Designing a Minibinder against a Bacterial AIG2 Family Protein

The target was an AIG2 family protein from bacteria, possibly one domain of a longer chain: MSEVIYYGAYGSNLLRERFLVYIKGGVYEGKKYEGCRDKTEPVDMGWMYVPYRLYFAKSSSRWENKGVAFLSCEKEKNPEFYSVIRLWKITVEQFYDIQEQEGESWYDHILELGEKDGVKIKTITGRWTNEIQSPSEKYLKVIEKGLKETTNWDDEKIRVYLRKFLQKGIF
The binder was a 66-residue minibinder, and the starting design read: SAEALVFQIMAKLYEDEGFDIEAFLEQRSESQLRSLQEAKERGELPEPMWGYDKLVPFLERRLGSR

In silico complex, binder last:
Amino acid sequence: MSEVIYYGAYGSNLLRERFLVYIKGGVYEGKKYEGCRDKTEPVDMGWMYVPYRLYFAKSSSRWENKGVAFLSCEKEKNPEFYSVIRLWKITVEQFYDIQEQEGESWYDHILELGEKDGVKIKTITGRWTNEIQSPSEKYLKVIEKGLKETTNWDDEKIRVYLRKFLQKGIF
Amino acid sequence: SAEALVFQIMAKLYEDEGFDIEAFLEQRSESQLRSLQEAKERGELPEPMWGYDKLVPFLERRLGSR
């Protein structure tokens, strides 16, 4: 029996098609992924707000040398800046196999987000608030599709949500 | 609005271990509760970690079941 966890997706992994590449392997946007040792597909367990702020940082050559998504490791005091996570039920082995596939050391921090139904919720992020960088439109479109798939929000609400986290000087 | 109430509930859940969501909901107006019920029916409410299993039963008792 494999121990389970909920993976909290807040960025491009909100989109099932994108997240599955980390699980099953394959080519996504020109990059090859080995996948997890365990190829069992994740189970969608819904979504929730978490008291950690979405932000964009670094310079990803894969994403037009623009920022990619992270969650702040500091608890957010203003609930209007809580972030959406999608809960993917996976195994603990898959969780660490996903982290290993990031390729660069940017996603090196495991953040505990709580529990649901006795199952721990965790995510993978990094501490890059000193390297804020706006994301590319292409990267944002992936997140928008993931939010559409995750929530029943219309396009306007999705854009309002994301716009909150694109403002400069927020840290 | 329903979103404002959800943010209030989530803030309480994350900041106050002793938060009693049912007591909080008892103090809401019928209009506020119907807003939450409509959002739930549209599938727009999140899956809150600690309070969700009490929200739906509360709405059913106060406003009627489906």
């Amino acid at each position: 029996m494999s121990e389970v966890i909920y993976y909290g997706a807040y960025g491009s992994n909100l989109l099932r098609e994108r997240f599955l590449v980390y699980i099953k392997g394959g080519v996504y946007e020109g990059k090859k992924y080995e996948g997890c040792r365990d190829k069992t597909e994740p189970v969608d367990m819904g979504w929730m707000y978490v008291p950690y702020r979405l932000y964009f940082a670094k310079s990803s050559s894969r994403w037009e040398n623009k920022g990619v998504a992270f969650l702040s490791c500091e608890k957010e005091k203003n609930p209007e800046f809580y972030s959406v996570i999608r809960l993917w039920k996976i195994t603990v082995e898959q969780f660490y196999d996903i982290q290993e596939q990031e390729g660069e050391s940017w996603y090196d921090h495991i953040l505990e987000l709580g529990e649901k139904d006795g199952v721990k919720i965790k995510t993978i992020t990094g501490r890059w608030t000193n390297e804020i960088q706006s994301p590319s439109e292409k990267y944002l479109k992936v997140i928008e599709k993931g939010l559409k798939e995750t929530t029943n929000w219309d396009d306007e609400k999705i854009r309002v949500y994301l716009r909150k986290f694109l403002q400069k000087g927020i840290f | 609005s329903a979103e404002a109430l959800v943010f209030q509930i989530m803030a309480k859940l994350y900041e106050d271990e002793g938060f009693d969501i049912e007591a909080f909901l008892e103090q809401r107006s019928e209009s506020q509760l119907r807003s939450l019920q409509e959002a739930k029916e549209r599938g727009e409410l999140p899956e809150p970690m600690w309070g969700y299993d009490k929200l739906v039963p509360f709405l059913e008792r106060r406003l009627g079941s489906r």

The starting design laid its first helix and a later loop across the target. On helix 1, Val6 and Phe7 packed on the target's Tyr49, Phe7 and Ala11 reached Pro79, and Met10 met Tyr82. Glu3 formed a salt bridge with the target's Lys157, while Tyr14 packed on Val50, Pro51 and Tyr82 and its side chain hydrogen-bonded to the backbone of Tyr49. In the loop, Pro46 packed on Trp47, Glu47 paired backbone to backbone with Trp47, and Met49 packed on Met48. All structures and outcomes here were computed by a structure prediction model; no experiment has confirmed any of them.

1. The first candidate carried Phe7→Trp on helix 1 and Pro46→Leu in the loop. Owing to these replacements, the complex was predicted to weaken. The old Phe7 had packed on the target's Tyr49, Pro79 and Glu80, and Pro46 on Trp47; neither new side chain could be placed with confidence. Tryptophan's extra bulk may have fitted poorly, but the pair was not separated. The incumbent stayed.

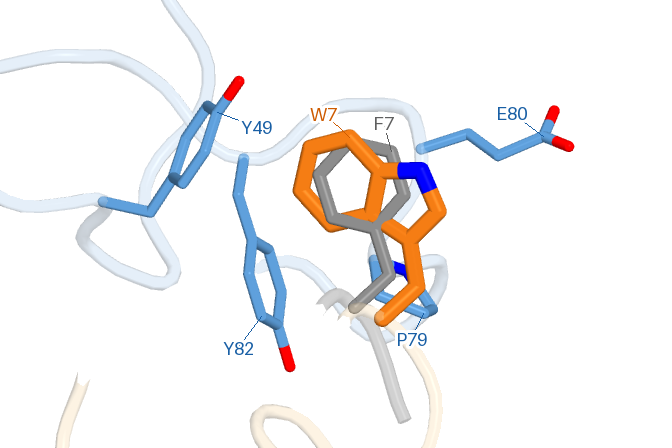
Phe7→Trp in close-up, with the old side chain in gray, the new one in orange and the target's Tyr49, Pro79, Glu80 and Tyr82 in blue. Each close-up shows one of several predicted models, with close polar atoms joined by dashes; some don't hold up in repeat predictions, and the text doesn't count them.

2. The next candidate combined Phe7→Pro on helix 1 with Gly43→Arg in the loop. As far as binding the target went, the pair was predicted to be beneficial, and it became the incumbent. Pro7 kept Tyr49 and Pro79 but gave up Glu80. Residue 43, which had only grazed the target's Asn152, now hydrogen-bonded to it through its own backbone. Elsewhere, Ala11 gained Tyr82 and Tyr14 gained Met48, while Met49 lost Met48. The smaller side chain at 7 perhaps sat more easily, though neither replacement can claim the gain.

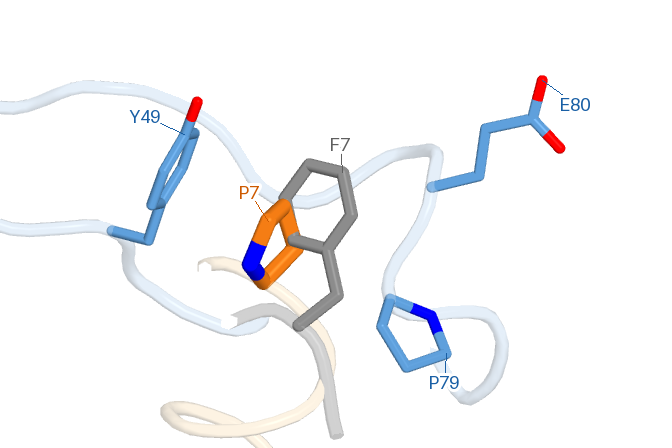
Phe7→Pro in close-up, with the target's Tyr49, Pro79 and Glu80.

3. Then came Ile21→Leu on helix 2. Consequence of the replacement: weakened binding, by prediction. Neither the isoleucine nor the leucine had a steady contact with the target, so the contacts did not explain the loss. An effect on the binder's own packing was possible, since the two side chains differ in shape. Ile21 was kept.

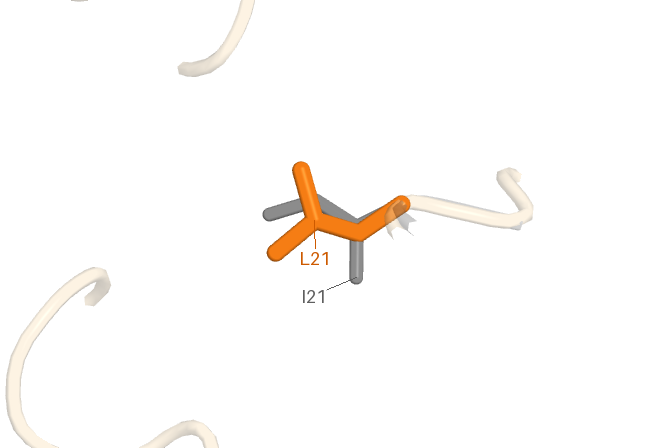
Ile21→Leu in close-up, with no target residue close enough to be drawn.

4. What was modelled next was Glu3→Tyr near the start of helix 1, and it appeared to leave binding to the target about unaffected. Glu3 had packed on the target's Lys157 and formed a salt bridge with it. Tyr3 gave up that charge pairing but packed on both Trp153 and Lys157. Aromatic contact may have made up for the lost charge. The incumbent, with Glu3, went forward.

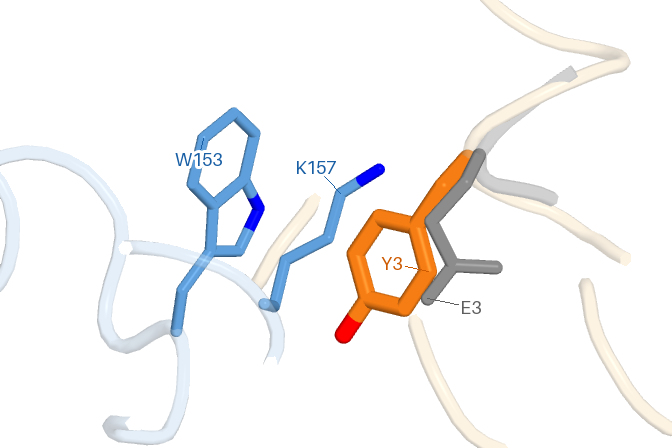
Glu3→Tyr in close-up, with the target's Trp153 and Lys157.

5. The following candidate brought Met10→Gln on helix 1 and Pro48→Gly in the loop. Against the incumbent, this variant won on predicted affinity by a wide margin, and it took over. Gln10 still packed on Tyr49, as Met10 had. Pro48 had packed on Met48; Gly48 instead paired backbone to backbone with Trp47. Trp50 gained packing on Met48 and a side-chain hydrogen bond to the backbone of Glu115, while Tyr14 lost its contacts with Met48 and Tyr49. Glycine's backbone is freer than proline's, which may have helped the loop settle, but the two replacements were not tested apart.

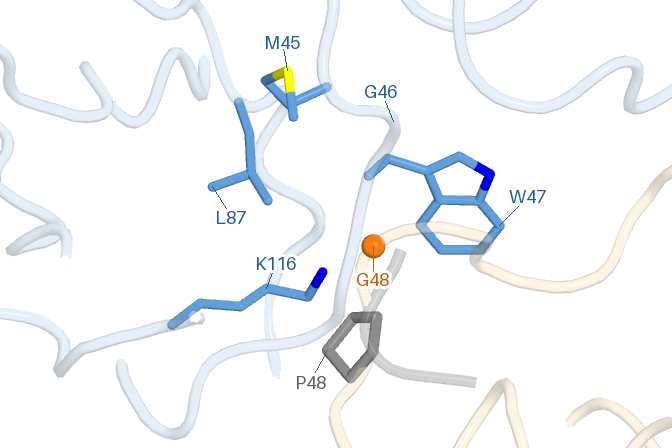
Pro48→Gly in close-up, the old binder laid onto the new pose, with the target's Met45, Gly46, Trp47, Leu87 and Lys116.

6. Three replacements came together here: Glu41→Gln on helix 3, with Glu47→Asn and Trp50→Phe in the loop. Owing to them, the complex was predicted to strengthen, and the triple became the incumbent. Residue 41 had no steady target contact before or after. Asn47 gained a side-chain hydrogen bond to the backbone of Trp47, where Glu47 had made only slight contact. Phe50 gave up the hydrogen bond to Glu115 but packed on Met48 and Ile121. An uncharged polar side chain at 47 and a purely nonpolar one at 50 plausibly suited these spots, though credit stays shared.

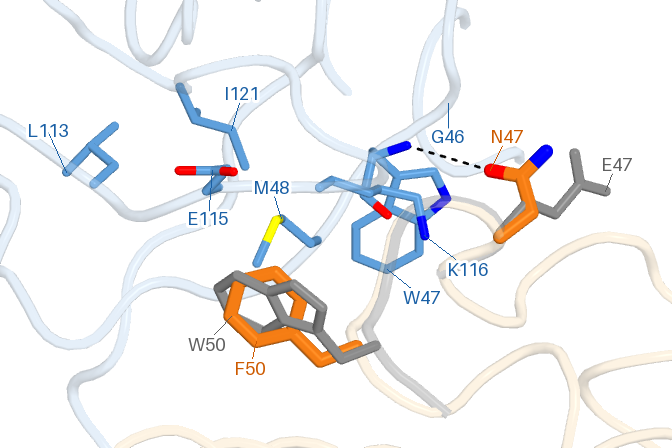
Trp50→Phe and Glu47→Asn in close-up, with the target's Gly46, Trp47, Met48, Leu113, Glu115, Lys116 and Ile121.

7. Two helix 1 positions changed next, Pro7→Phe and Ala11→Leu. As far as binding the target went, the pair was predicted to be strongly detrimental. Phe7 packed on Tyr49 and Pro79, just as Pro7 had, but Leu11 kept only a faint touch on Tyr82, where Ala11 had packed. In the loop, Glu44 lost both its packing on Asn152 and its salt bridge with Lys157. The added bulk may have shifted the helix. The incumbent stood.

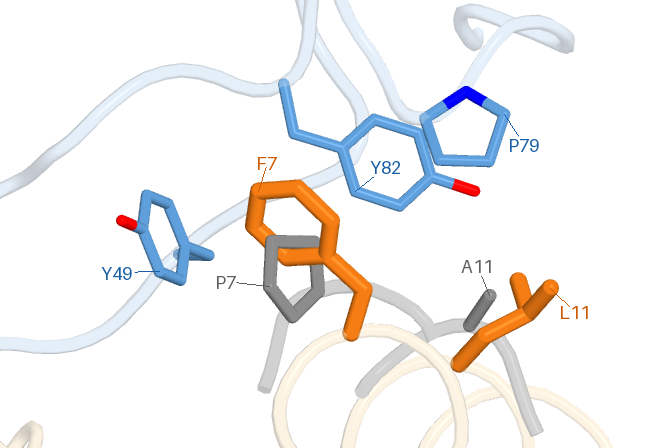
Pro7→Phe and Ala11→Leu in close-up, with the target's Tyr49, Pro79 and Tyr82.

8. This candidate joined Gln8→Leu on helix 1 to Pro46→Val in the loop. Consequence of the pair: much weakened binding, as predicted. Gln8 had only brushed Pro79, whereas Pro46 had packed on Trp47 and Tyr49. The model gave no reliable placement for either new side chain. Proline's rigidity may have mattered at 46, but the candidate could not isolate it. Nothing was carried forward.

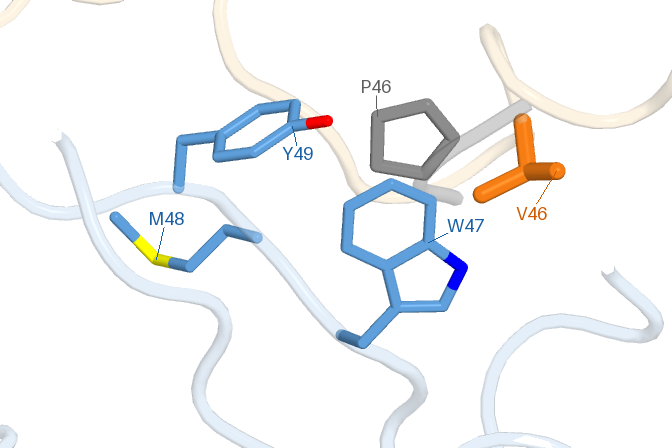
Pro46→Val in close-up, with the target's Trp47, Met48 and Tyr49.

9. What was modelled here was a loop triple, Arg43→Ile, Leu45→Lys and Met49→Glu, and it appeared to impair binding to the target severely. Arg43 had lightly touched Thr151 and Asn152, Leu45 had lightly touched Trp47, and Met49 had paired backbone to backbone with Trp47. None of these contacts could be traced confidently afterwards. Placing charge at 45 and 49, beside a tryptophan, was a plausible cost. The incumbent remained.

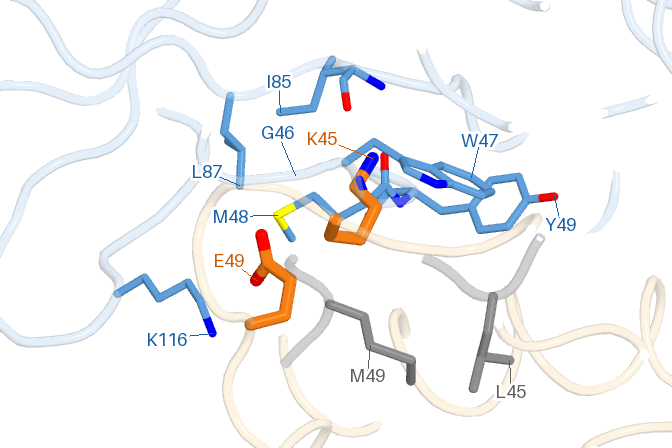
Met49→Glu and Leu45→Lys in close-up, the variant laid onto the earlier design's pose, with the target's Gly46, Trp47, Met48, Tyr49, Ile85, Leu87 and Lys116.

10. The next pair was Pro7→Leu on helix 1 and Arg43→Gln in the loop. Against the incumbent, this variant roughly tied on predicted affinity. Leu7 kept Tyr49 and Pro79 and added Tyr82; Gln43 touched Thr151 and Asn152 as lightly as Arg43 had. Tyr14 exchanged Met48 for Val50. Leucine is nonpolar, like proline, which may be why position 7 accepted it. The incumbent kept Pro7 and Arg43.

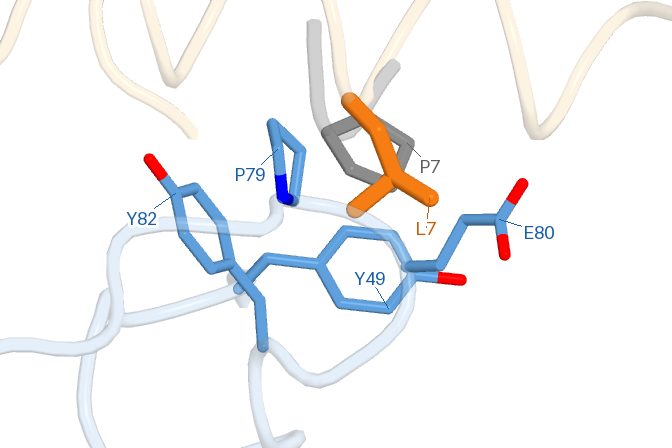
Pro7→Leu in close-up, with the target's Tyr49, Pro79, Glu80 and Tyr82.

11. Pro46→Gly then stood alone. Owing to this replacement, the complex was predicted to weaken greatly. Pro46 had packed on Trp47 and Tyr49; Gly46 merely skimmed Trp47. Glu44 also lost its salt bridge with Lys157. Glycine has no side chain to cover those aromatic rings, and its flexibility may have loosened the loop. Pro46 stayed.

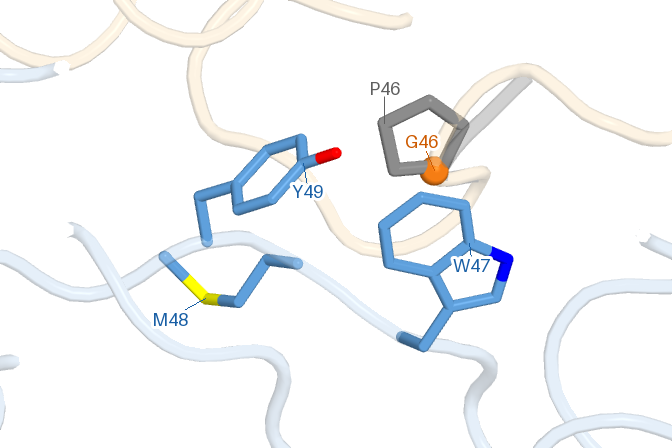
Pro46→Gly in close-up, with the target's Trp47, Met48 and Tyr49.

12. Two more loop replacements followed, Leu45→Gln and Asn47→Trp. As far as binding the target went, they were predicted to be highly detrimental. Leu45 had touched Trp47 lightly, and the side chain of Asn47 had hydrogen-bonded to Trp47's backbone. Neither contact survived in any trustworthy form. The large tryptophan may have been too big for asparagine's place, but the two effects were not separated. The incumbent held.

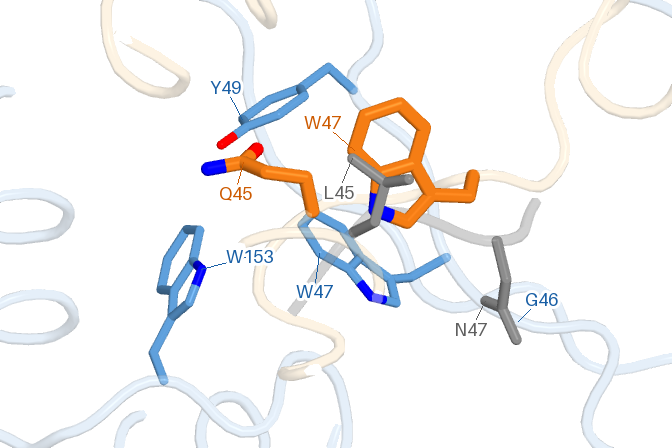
Asn47→Trp and Leu45→Gln in close-up, the variant laid onto the earlier design's pose, with the target's Gly46, Trp47, Tyr49 and Trp153.

13. This candidate paired Val6→Asp on helix 1 with Glu44→Leu in the loop. Consequence of the pair: binding predicted to be far weaker. Val6 had packed on Tyr49, while Glu44 had packed on Asn152 and Trp153 and formed a salt bridge with Lys157. The new side chains had no dependable positions. The swap put a charge where a nonpolar contact had been and removed one opposite a lysine, a likely double cost. The incumbent was unchanged.

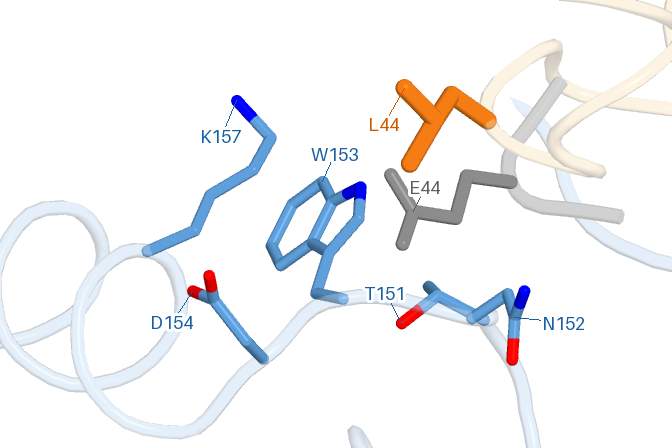
Glu44→Leu in close-up, with the target's Thr151, Asn152, Trp153, Asp154 and Lys157.

14. What was modelled next was Leu45→Ile with Pro46→Met, neighbors in the loop, and it appeared to impair binding to the target badly. Leu45's light touch on Trp47 and Pro46's packing on Trp47 and Tyr49 both gave way to uncertain placements. Both newcomers were nonpolar, so greasiness alone evidently did not suffice; the loss of proline's stiffness may have counted. The earlier residues stayed.

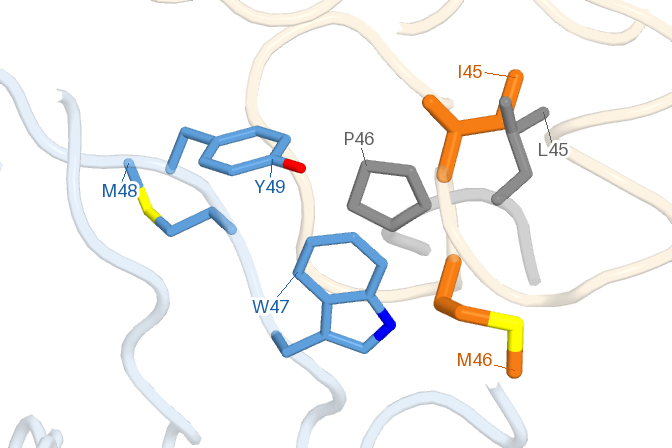
Pro46→Met and Leu45→Ile in close-up, with the target's Trp47, Met48 and Tyr49.

15. Three replacements arrived at once: Val6→Phe and Gln10→Phe on helix 1, and Arg42→Ser on helix 3. Against the incumbent, this variant lost heavily on predicted affinity. Val6 had packed on Tyr49, and Gln10 had lightly met Met48, Tyr49 and Tyr82. Arg42 had hydrogen-bonded to Asn152 through its backbone, despite its like charge near Lys157. None of the three new residues was confidently placed. Two bulky rings may have crowded the helix face, though the blame stays shared. The incumbent went on.

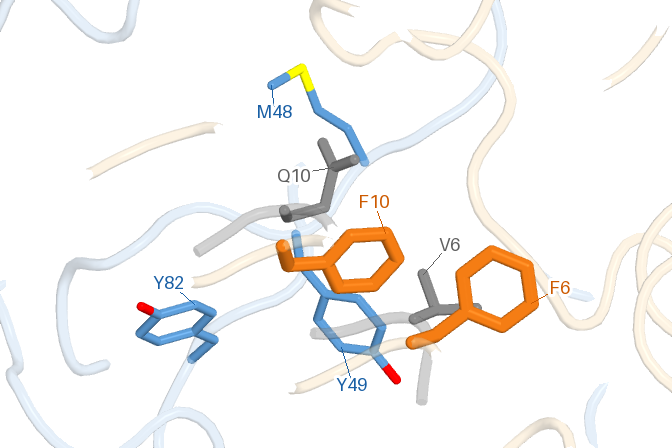
Gln10→Phe and Val6→Phe in close-up, with the target's Met48, Tyr49 and Tyr82.

16. Phe24→Trp, on helix 2, came by itself. Owing to this replacement, the complex was predicted to strengthen, and the variant became the incumbent. Neither Phe24 nor Trp24 had a steady contact with the target. The one change noted at the interface was that Glu3 now also packed on Trp153. That hardly explained the gain; the larger ring may have acted through the binder's own packing.

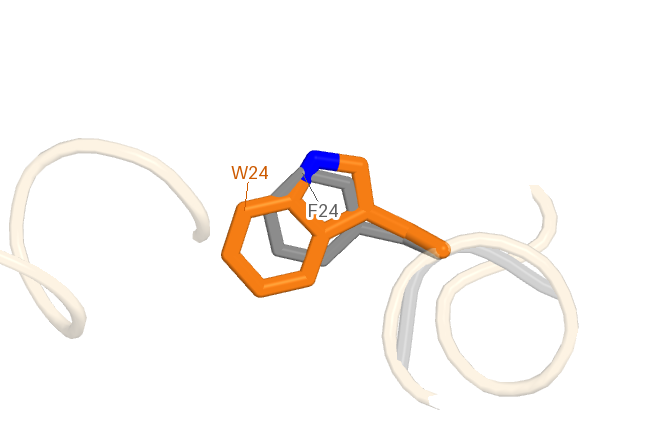
Phe24→Trp in close-up, with no target residue close enough to be drawn.

17. Pro46→Gly returned, now on the design with Trp24. As far as binding the target went, it was predicted to be severely detrimental. Gly46 only lightly touched Trp47 and Met48, in place of Pro46's packing on Trp47 and Tyr49. Gln10 and Tyr14 gained contacts with Tyr49, yet Glu3 lost Trp153 and its salt bridge with Lys157. The missing side chain again offered a plausible reason. The incumbent kept Pro46.

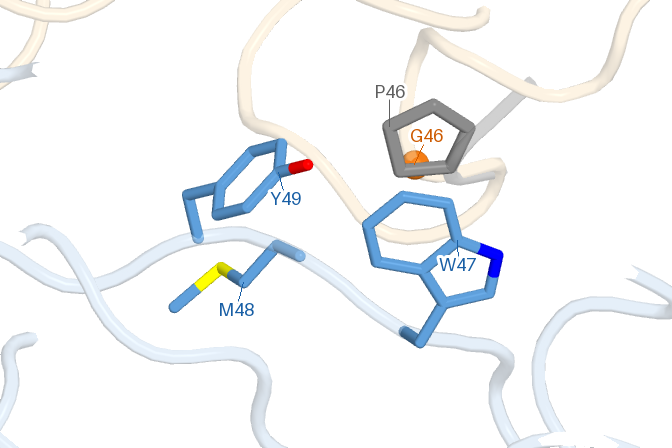
Pro46→Gly in close-up, with the target's Trp47, Met48 and Tyr49.

The best design overall was therefore the one with Trp24, predicted to bind far better than the starting design: SAEALVPQIQAKLYEDEGFDIEAWLEQRSESQLRSLQEAKQRRELPNGMFGYDKLVPFLERRLGSR

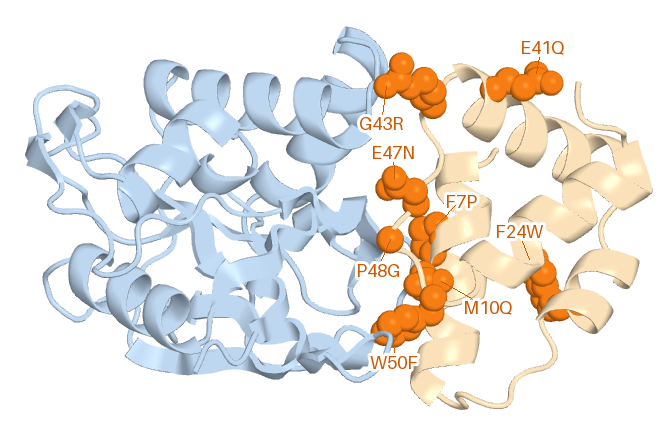
The whole final complex, with the target in pale blue, the binder in pale orange and the side chains that differ from the start as orange spheres.

What did this target want from a binder? The predictions favored a compact, mostly nonpolar face on helix 1. Val6 packed on Tyr49, and both Asp and Phe there appeared only in losing combinations. Position 7 accepted Pro or Leu against Tyr49 and Pro79, while Phe and Trp fared worse in company with other changes. Ala11 suited Pro79 and Tyr82, and its one larger substitute also came in a losing pair.

The clearest lesson was Pro46, set against Trp47 and Tyr49. Glycine alone failed there twice, and Leu, Val and Met each sat in losing combinations. Around it, the predictions favored Gly48 and Met49 pairing through their backbones with Trp47, a small polar Asn47, and Phe50 against Met48, Glu115 and Ile121. Those loop choices were never tested singly.

Near Lys157, acidic residues made sense: Glu3 and Glu44 both formed salt bridges with it. Tyr3 did about as well, however, so charge at position 3 was not essential. The things to avoid were charge in the nonpolar contacts, bulk on the helix face and any loss of Pro46. Positions 21 and 24, away from the target, still mattered in the predictions, so a binder's own packing deserved care too.